The starting design is an antibody Fv for which modelling finds no convincing placement on its target, a glyoxalase/fosfomycin resistance/dioxygenase domain-containing protein. All structures and binding effects here are computed, not measured.

Target: MTLEVAIFLSMNGRAKEALTFYKKQLGAKELLVVTYEEMAQRDPSFQLTEENKHFISHSVLQIGKTKIMIAEESMDPTETVTIGNNFSLCIQSADLVEIQTLYSNLTSDKRVKIILPLNQIIFSGAYAILEDPFGVQIQLMHDERLNR

Starting design: VH: DVQLQESGPSLVKPSQTLSLTCSVTGDSNRRNFYSWIRKFPGNRLEYMGFVMGKGFIFYNPSLKSRISITRDTSKNQYYLDLNSVTTEDTATYYCANIDLDYWGQGTLVTVSA VL: DIVLTQSPATLSVTPGNSVSLSCRASQSVKTFLHWYQQKSHESPRLLIKYASILASGIPSRFSGSGSGTDFTLSINSVETEDFGMYFCQQQYNTDITFGGGTKLEIK

The prefixes H: and L: mark the binder's heavy and light chains, and unprefixed residues belong to the target. Numbering is sequential along each chain and follows no antibody scheme.

## Mutant 1

Which way does predicted affinity move with H:R30Y and L:T94L?

Prediction: Upward. The antibody now has a defined position. In CDR-H1, H:Tyr30 lies against the loop residues Lys110, Arg111 and Val112, while L:Leu94 in CDR-L3 grazes Asn119. A neutral ring plausibly suits this positively charged loop better than arginine does, though either substitution could be responsible. Both are carried forward.

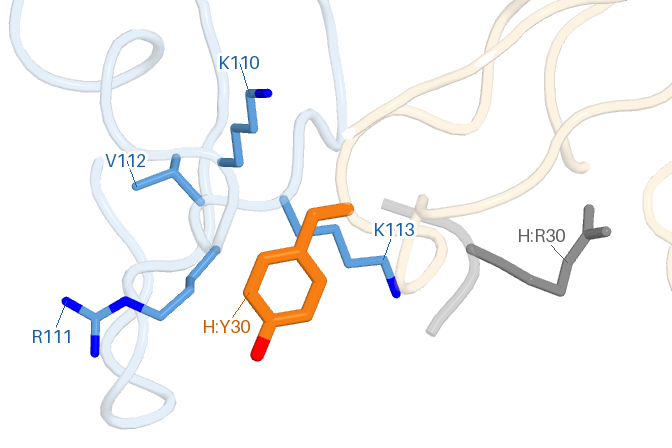
H:R30Y near Lys110, Arg111 and Val112, with the old binder laid onto the new pose (old side chain gray, new orange, target residues blue). Each close-up shows one of several predicted models, with close polar atoms joined by dashes; the discussion ignores those that don't recur across predictions.

## Mutant 2

In which direction do H:R31Y, H:Y102F, L:Y50R and L:Y92A push modelled binding?

Prediction: Steeply downward. No reliable pose remains, and the mutant is dropped. Previously, H:Arg31 hydrogen-bonds to the Thr107 backbone, L:Tyr92 bonds to Gln120, H:Tyr102 brushes Lys110, and L:Tyr50 rests on Gln100, Tyr103 and Leu118. Disturbing these scattered supports together may be more than the interface tolerates.

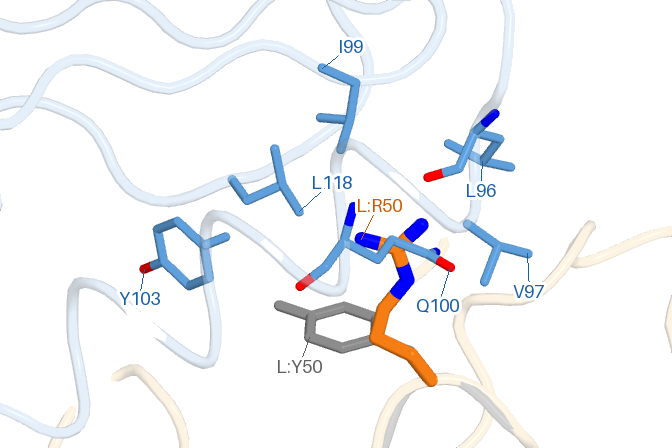
L:Y50R overlaid on the earlier pose, near Gln100, Tyr103 and Leu118.

## Mutant 3

Are L:F32M and L:Q91S expected to be deleterious to binding?

Prediction: Yes, severely. In mutant 1, which stays the best design so far, L:Phe32 of CDR-L1 covers a hydrophobic patch of Leu96, Leu118 and Ala126, and L:Gln91 hydrogen-bonds to the Leu118 backbone. The mutant cannot be placed with confidence. Flexible methionine may replace the flat ring poorly, and serine may be too short for the bond.

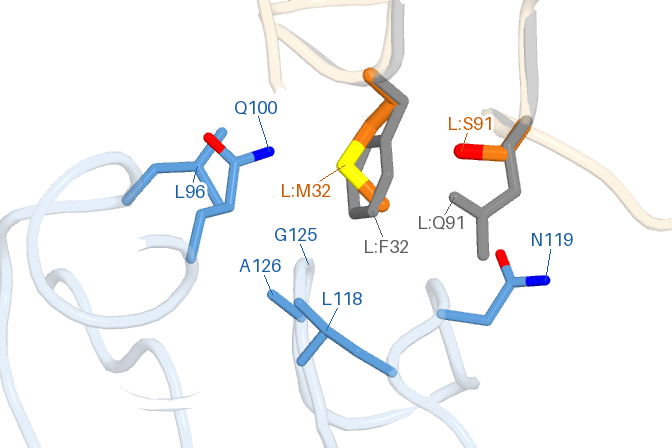
L:F32M and L:Q91S overlaid on the earlier pose, near Leu96, Leu118 and Ala126.

## Mutant 4

Does the mutant with L:F32L and L:Y50W retain less predicted affinity than the best design so far?

Prediction: Yes, far less. Its placement is uncertain, and it is discarded. The original rings, L:Phe32 and L:Tyr50, both meet Leu118. Leucine preserves hydrophobicity and tryptophan aromaticity, so the loss suggests that shape matters at one or both positions.

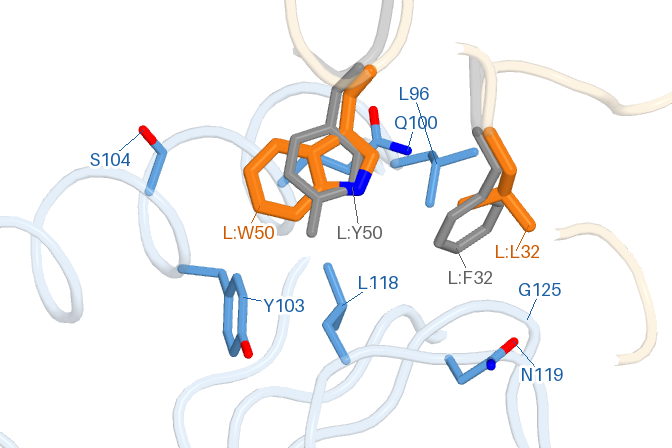
L:F32L and L:Y50W overlaid on the earlier pose, near Leu96, Gln100, Tyr103 and Leu118.

## Mutant 5

Could H:Y30M, H:Y102Q, L:K49E and L:N93Y give the binder a tighter modelled hold?

Prediction: No, a much looser one. The pose is lost, and mutant 1 stands. The substitutions remove the H:Tyr30 ring from the Lys110 to Val112 loop and reverse the charge of L:Lys49, a framework residue hydrogen-bonded to Ser104. These seem likelier causes than disturbing the faint contacts of H:Tyr102 with Lys110 and L:Asn93 with Asn119.

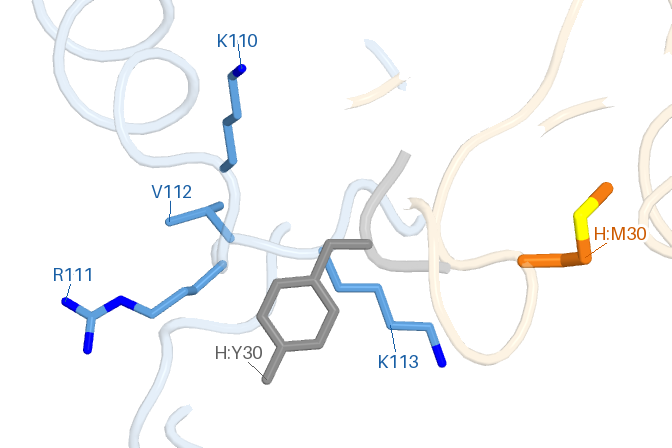
H:Y30M overlaid on the earlier pose, near Lys110, Arg111 and Val112.

## Mutant 6

May I ask whether H:M52V and L:I53L are bad news for predicted binding?

Prediction: Yes, they are bad news, and neither is kept. Beforehand, H:Met52 in CDR-H2 leans on Pro117 and L:Ile53 in CDR-L2 on Thr101. Afterward, there is no dependable pose. Both replacements are hydrophobic, and the contacts do not explain the loss.

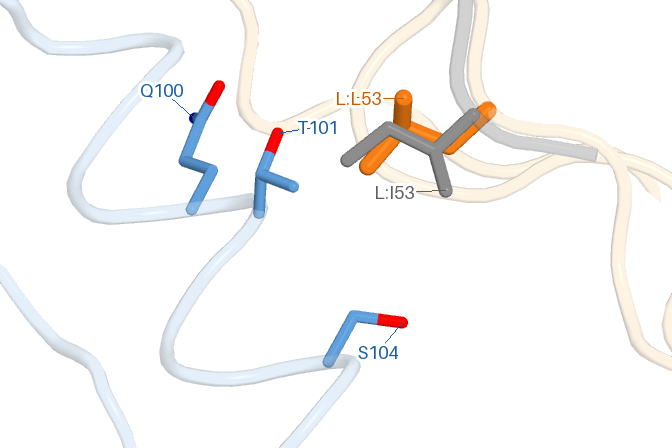
L:I53L near Gln100, Thr101 and Ser104.

## Mutant 7

Which way does computed affinity move with H:M52S and H:I98V?

Prediction: Upward. H:Val98 in CDR-H3 keeps the contact that isoleucine makes with Pro117. H:Ser52 gives up methionine's contact with that proline and finds no steady partner, while L:Phe32 slips off Leu118. These contacts offer no clear reason for the gain. Both substitutions join the best design so far.

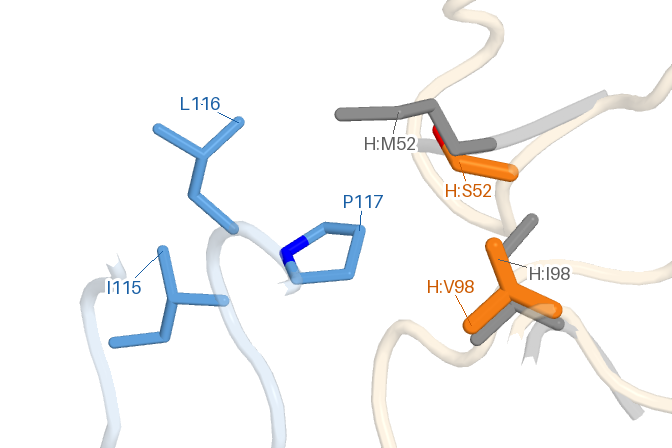
H:I98V and H:M52S near Ile115, Leu116 and Pro117.

## Mutant 8

In which direction do L:Y50H and L:I53V push predicted binding?

Prediction: Sharply downward. The antibody has no settled position, so mutant 7 is retained. There, L:Tyr50 meets Gln100, Tyr103 and Leu118, and L:Ile53 meets Thr101. Both replacements are smaller and may leave CDR-L2 fitting loosely against the target's helix.

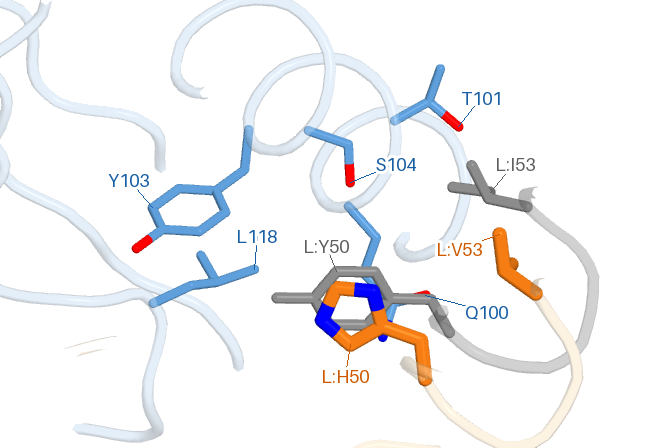
L:Y50H and L:I53V near Gln100, Thr101, Tyr103 and Leu118.

## Mutant 9

Are H:N29V, H:F33N, H:G53S and L:I53M expected to be deleterious to binding?

Prediction: No, they are advantageous, and all are carried forward. The pose shifts. Where H:Phe33 rests on Pro117, H:Asn33 instead hydrogen-bonds to the Ile114 backbone. H:Ser53 skims Lys113 and Ile115, where glycine has no steady partner, and L:Met53 reaches Gln100 as well as Thr101. Neither H:Asn29 nor H:Val29 makes a lasting contact.

Elsewhere, H:Ser52 now sits against Ile115 and bonds to its backbone, and H:Phe50 covers Pro117. L:Tyr50 loses Tyr103, and L:Gln91 loses its bond to Leu118. Small polar side chains pairing with the backbone of the target's strand may outweigh those losses, but no single substitution can be credited.

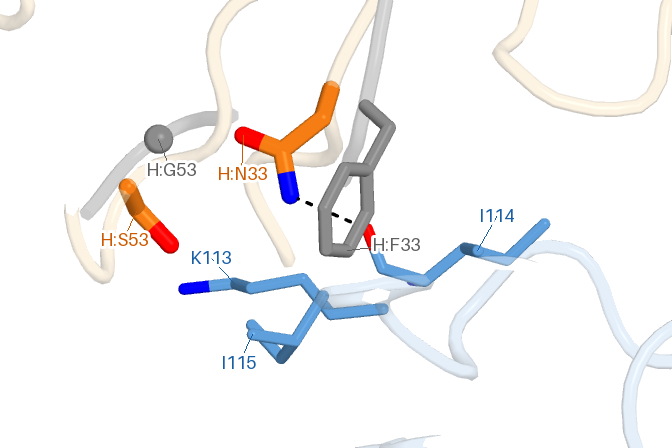
H:F33N and H:G53S near Lys113, Ile114 and Ile115, with the old binder laid onto the new pose.

## Mutant 10

Does the mutant with H:R31Q, L:Y50R, L:Q91L and L:L94W retain less computed affinity than the best design so far?

Prediction: Yes, much less. It lacks a credible pose and is set aside. Beforehand, H:Arg31 and L:Gln91 only brush the target, whereas L:Tyr50 lies on Gln100 and Leu118, and L:Leu94 nestles against Leu116, Pro117 and Asn119. A charge beside Leu118, or a bulky tryptophan crowding this loop, could account for the drop.

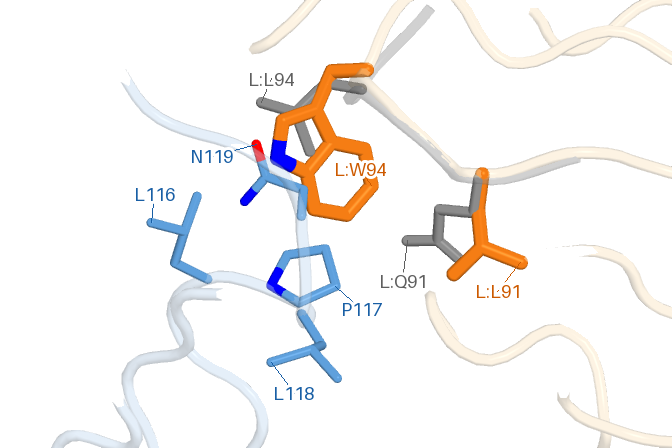
L:L94W and L:Q91L overlaid on the earlier pose, near Leu116, Pro117, Leu118 and Asn119.

## Mutant 11

Could H:D27Q and H:S53G tighten the predicted hold on the target?

Prediction: No, they loosen it greatly, and neither is kept. Unlike aspartate, H:Gln27 bonds to the Lys110 backbone. H:Arg31 also gains a salt bridge with Glu131, and H:Asn33 a bond to the Ile115 backbone. However, H:Gly53 loses serine's light contacts, and packing disappears between H:Phe50 and Pro117, H:Ser52 and Ile115, and H:Asp99 and Ile114. A close fit along this hydrophobic stretch appears to be worth more than the added polar bonds.

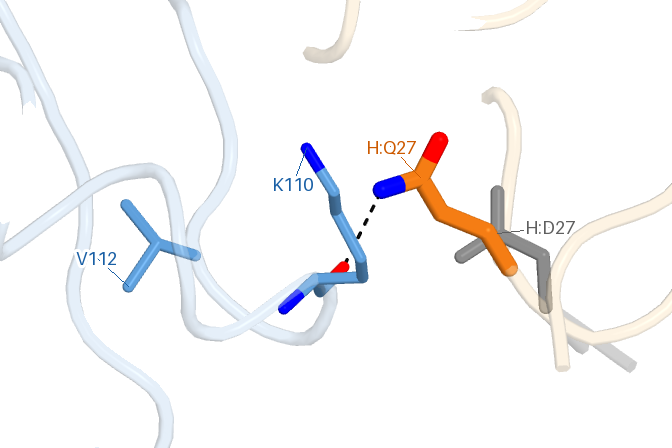
H:D27Q near Lys110 and Val112.

## Mutant 12

Would you say that H:Y30R, H:N33F, L:F32W and L:M53I are bad news for modelled binding?

Prediction: Yes, bad news, so mutant 9 stands. H:Tyr30 bonds to Arg14 and lies on Arg111 and Pro133, whereas H:Arg30 merely grazes Lys113. H:Phe33 trades the Ile114 backbone bond for packing along Ile115 to Pro117, and both H:Ser52 and H:Phe56 lose Ile115. L:Trp32 leaves Leu96 and picks up Asn119 and Gln120, while L:Ile53 exchanges Gln100 for Ser104. The lost bonds to the strand are one plausible cause.

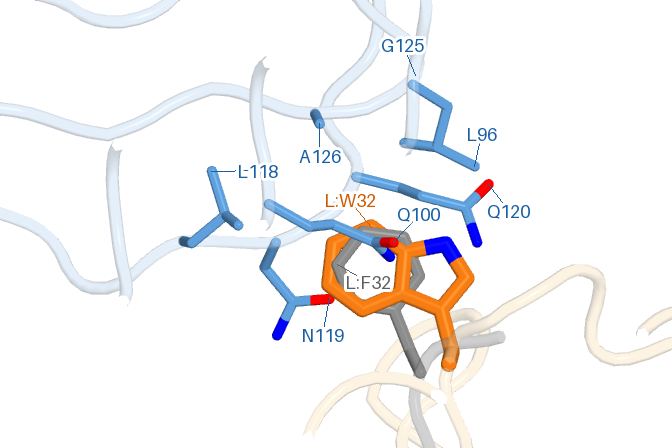
L:F32W near Leu96, Leu118, Asn119, Gln120 and Ala126.

## Mutant 13

Which way does predicted affinity move with H:Y30T and L:F32Y?

Prediction: Far downward. No trustworthy pose emerges, and the mutant is dropped. Threonine probably cannot span Arg14, Arg111 and Pro133 as H:Tyr30 does. L:Tyr32 may also bury a hydroxyl against Leu96, Leu118 and Ala126, which is costly without a bonding partner.

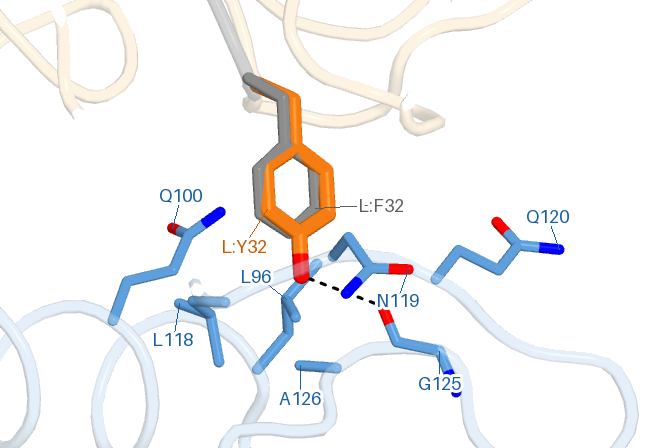
L:F32Y near Leu96, Leu118 and Ala126.

## Mutant 14

In which direction do H:Y102F and L:F32L push computed binding?

Prediction: Strongly downward. Placement becomes uncertain, and neither substitution is kept. H:Tyr102, which rests on Lys110, loses only its hydroxyl, while L:Phe32 loses the ring covering Leu96, Leu118 and Ala126. The ring seems the likelier cause, although H:Y102F also appears in the much poorer mutant 2.

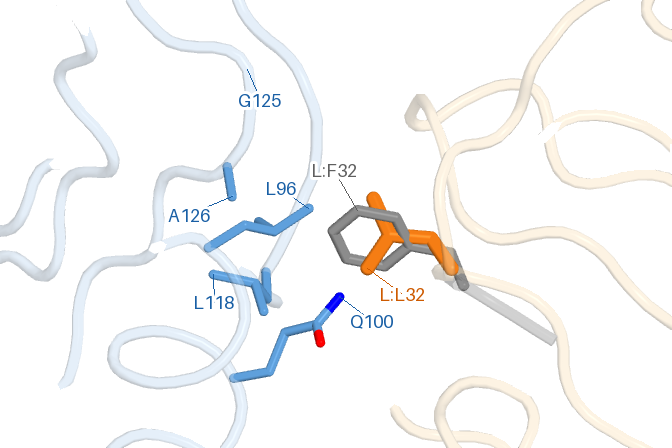
L:F32L near Leu96, Leu118 and Ala126.

## What the target wants

The best design overall is mutant 9, carrying H:N29V, H:R30Y, H:F33N, H:M52S, H:G53S, H:I98V, L:I53M and L:T94L. It is predicted to bind far better than the start, with moderate confidence in its interface.

Final design: VH: DVQLQESGPSLVKPSQTLSLTCSVTGDSVYRNNYSWIRKFPGNRLEYMGFVSSKGFIFYNPSLKSRISITRDTSKNQYYLDLNSVTTEDTATYYCANVDLDYWGQGTLVTVSA VL: DIVLTQSPATLSVTPGNSVSLSCRASQSVKTFLHWYQQKSHESPRLLIKYASMLASGIPSRFSGSGSGTDFTLSINSVETEDFGMYFCQQQYNLDITFGGGTKLEIK

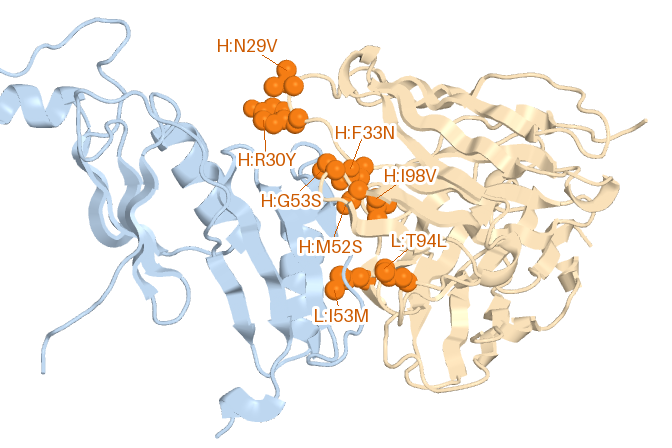
The final complex, with the target pale blue, the binder pale orange and side chains that differ from the start as orange spheres.

Along Val112 to Ile115, the predictions favor small polar side chains that bond to the target's backbone: H:Asn32, H:Asn33 and H:Ser52. Around Ile114 to Pro117, they favor hydrophobic cover from H:Phe50, H:Phe56, H:Val98 and L:Leu94. Tyrosines suit the basic loop, with H:Tyr30 on Arg111 and H:Tyr102 on Lys110.

In the light chain, they favor L:Phe32 on the Leu96, Leu118 and Ala126 patch, L:Tyr50 and L:Met53 against the helix, and L:Tyr92 bonded to Gln120. L:Thr31, H:Asp99 and L:Lys49 supply hydrogen bonds to the helix at Gln100, Tyr103 and Ser104, respectively.

The predictions discourage replacing L:Phe32, L:Tyr50, H:Tyr30 or H:Tyr102, even with similar residues, and giving up packing on the strand for extra polar bonds. Because every mutant combines substitutions, these preferences for individual positions remain inferences.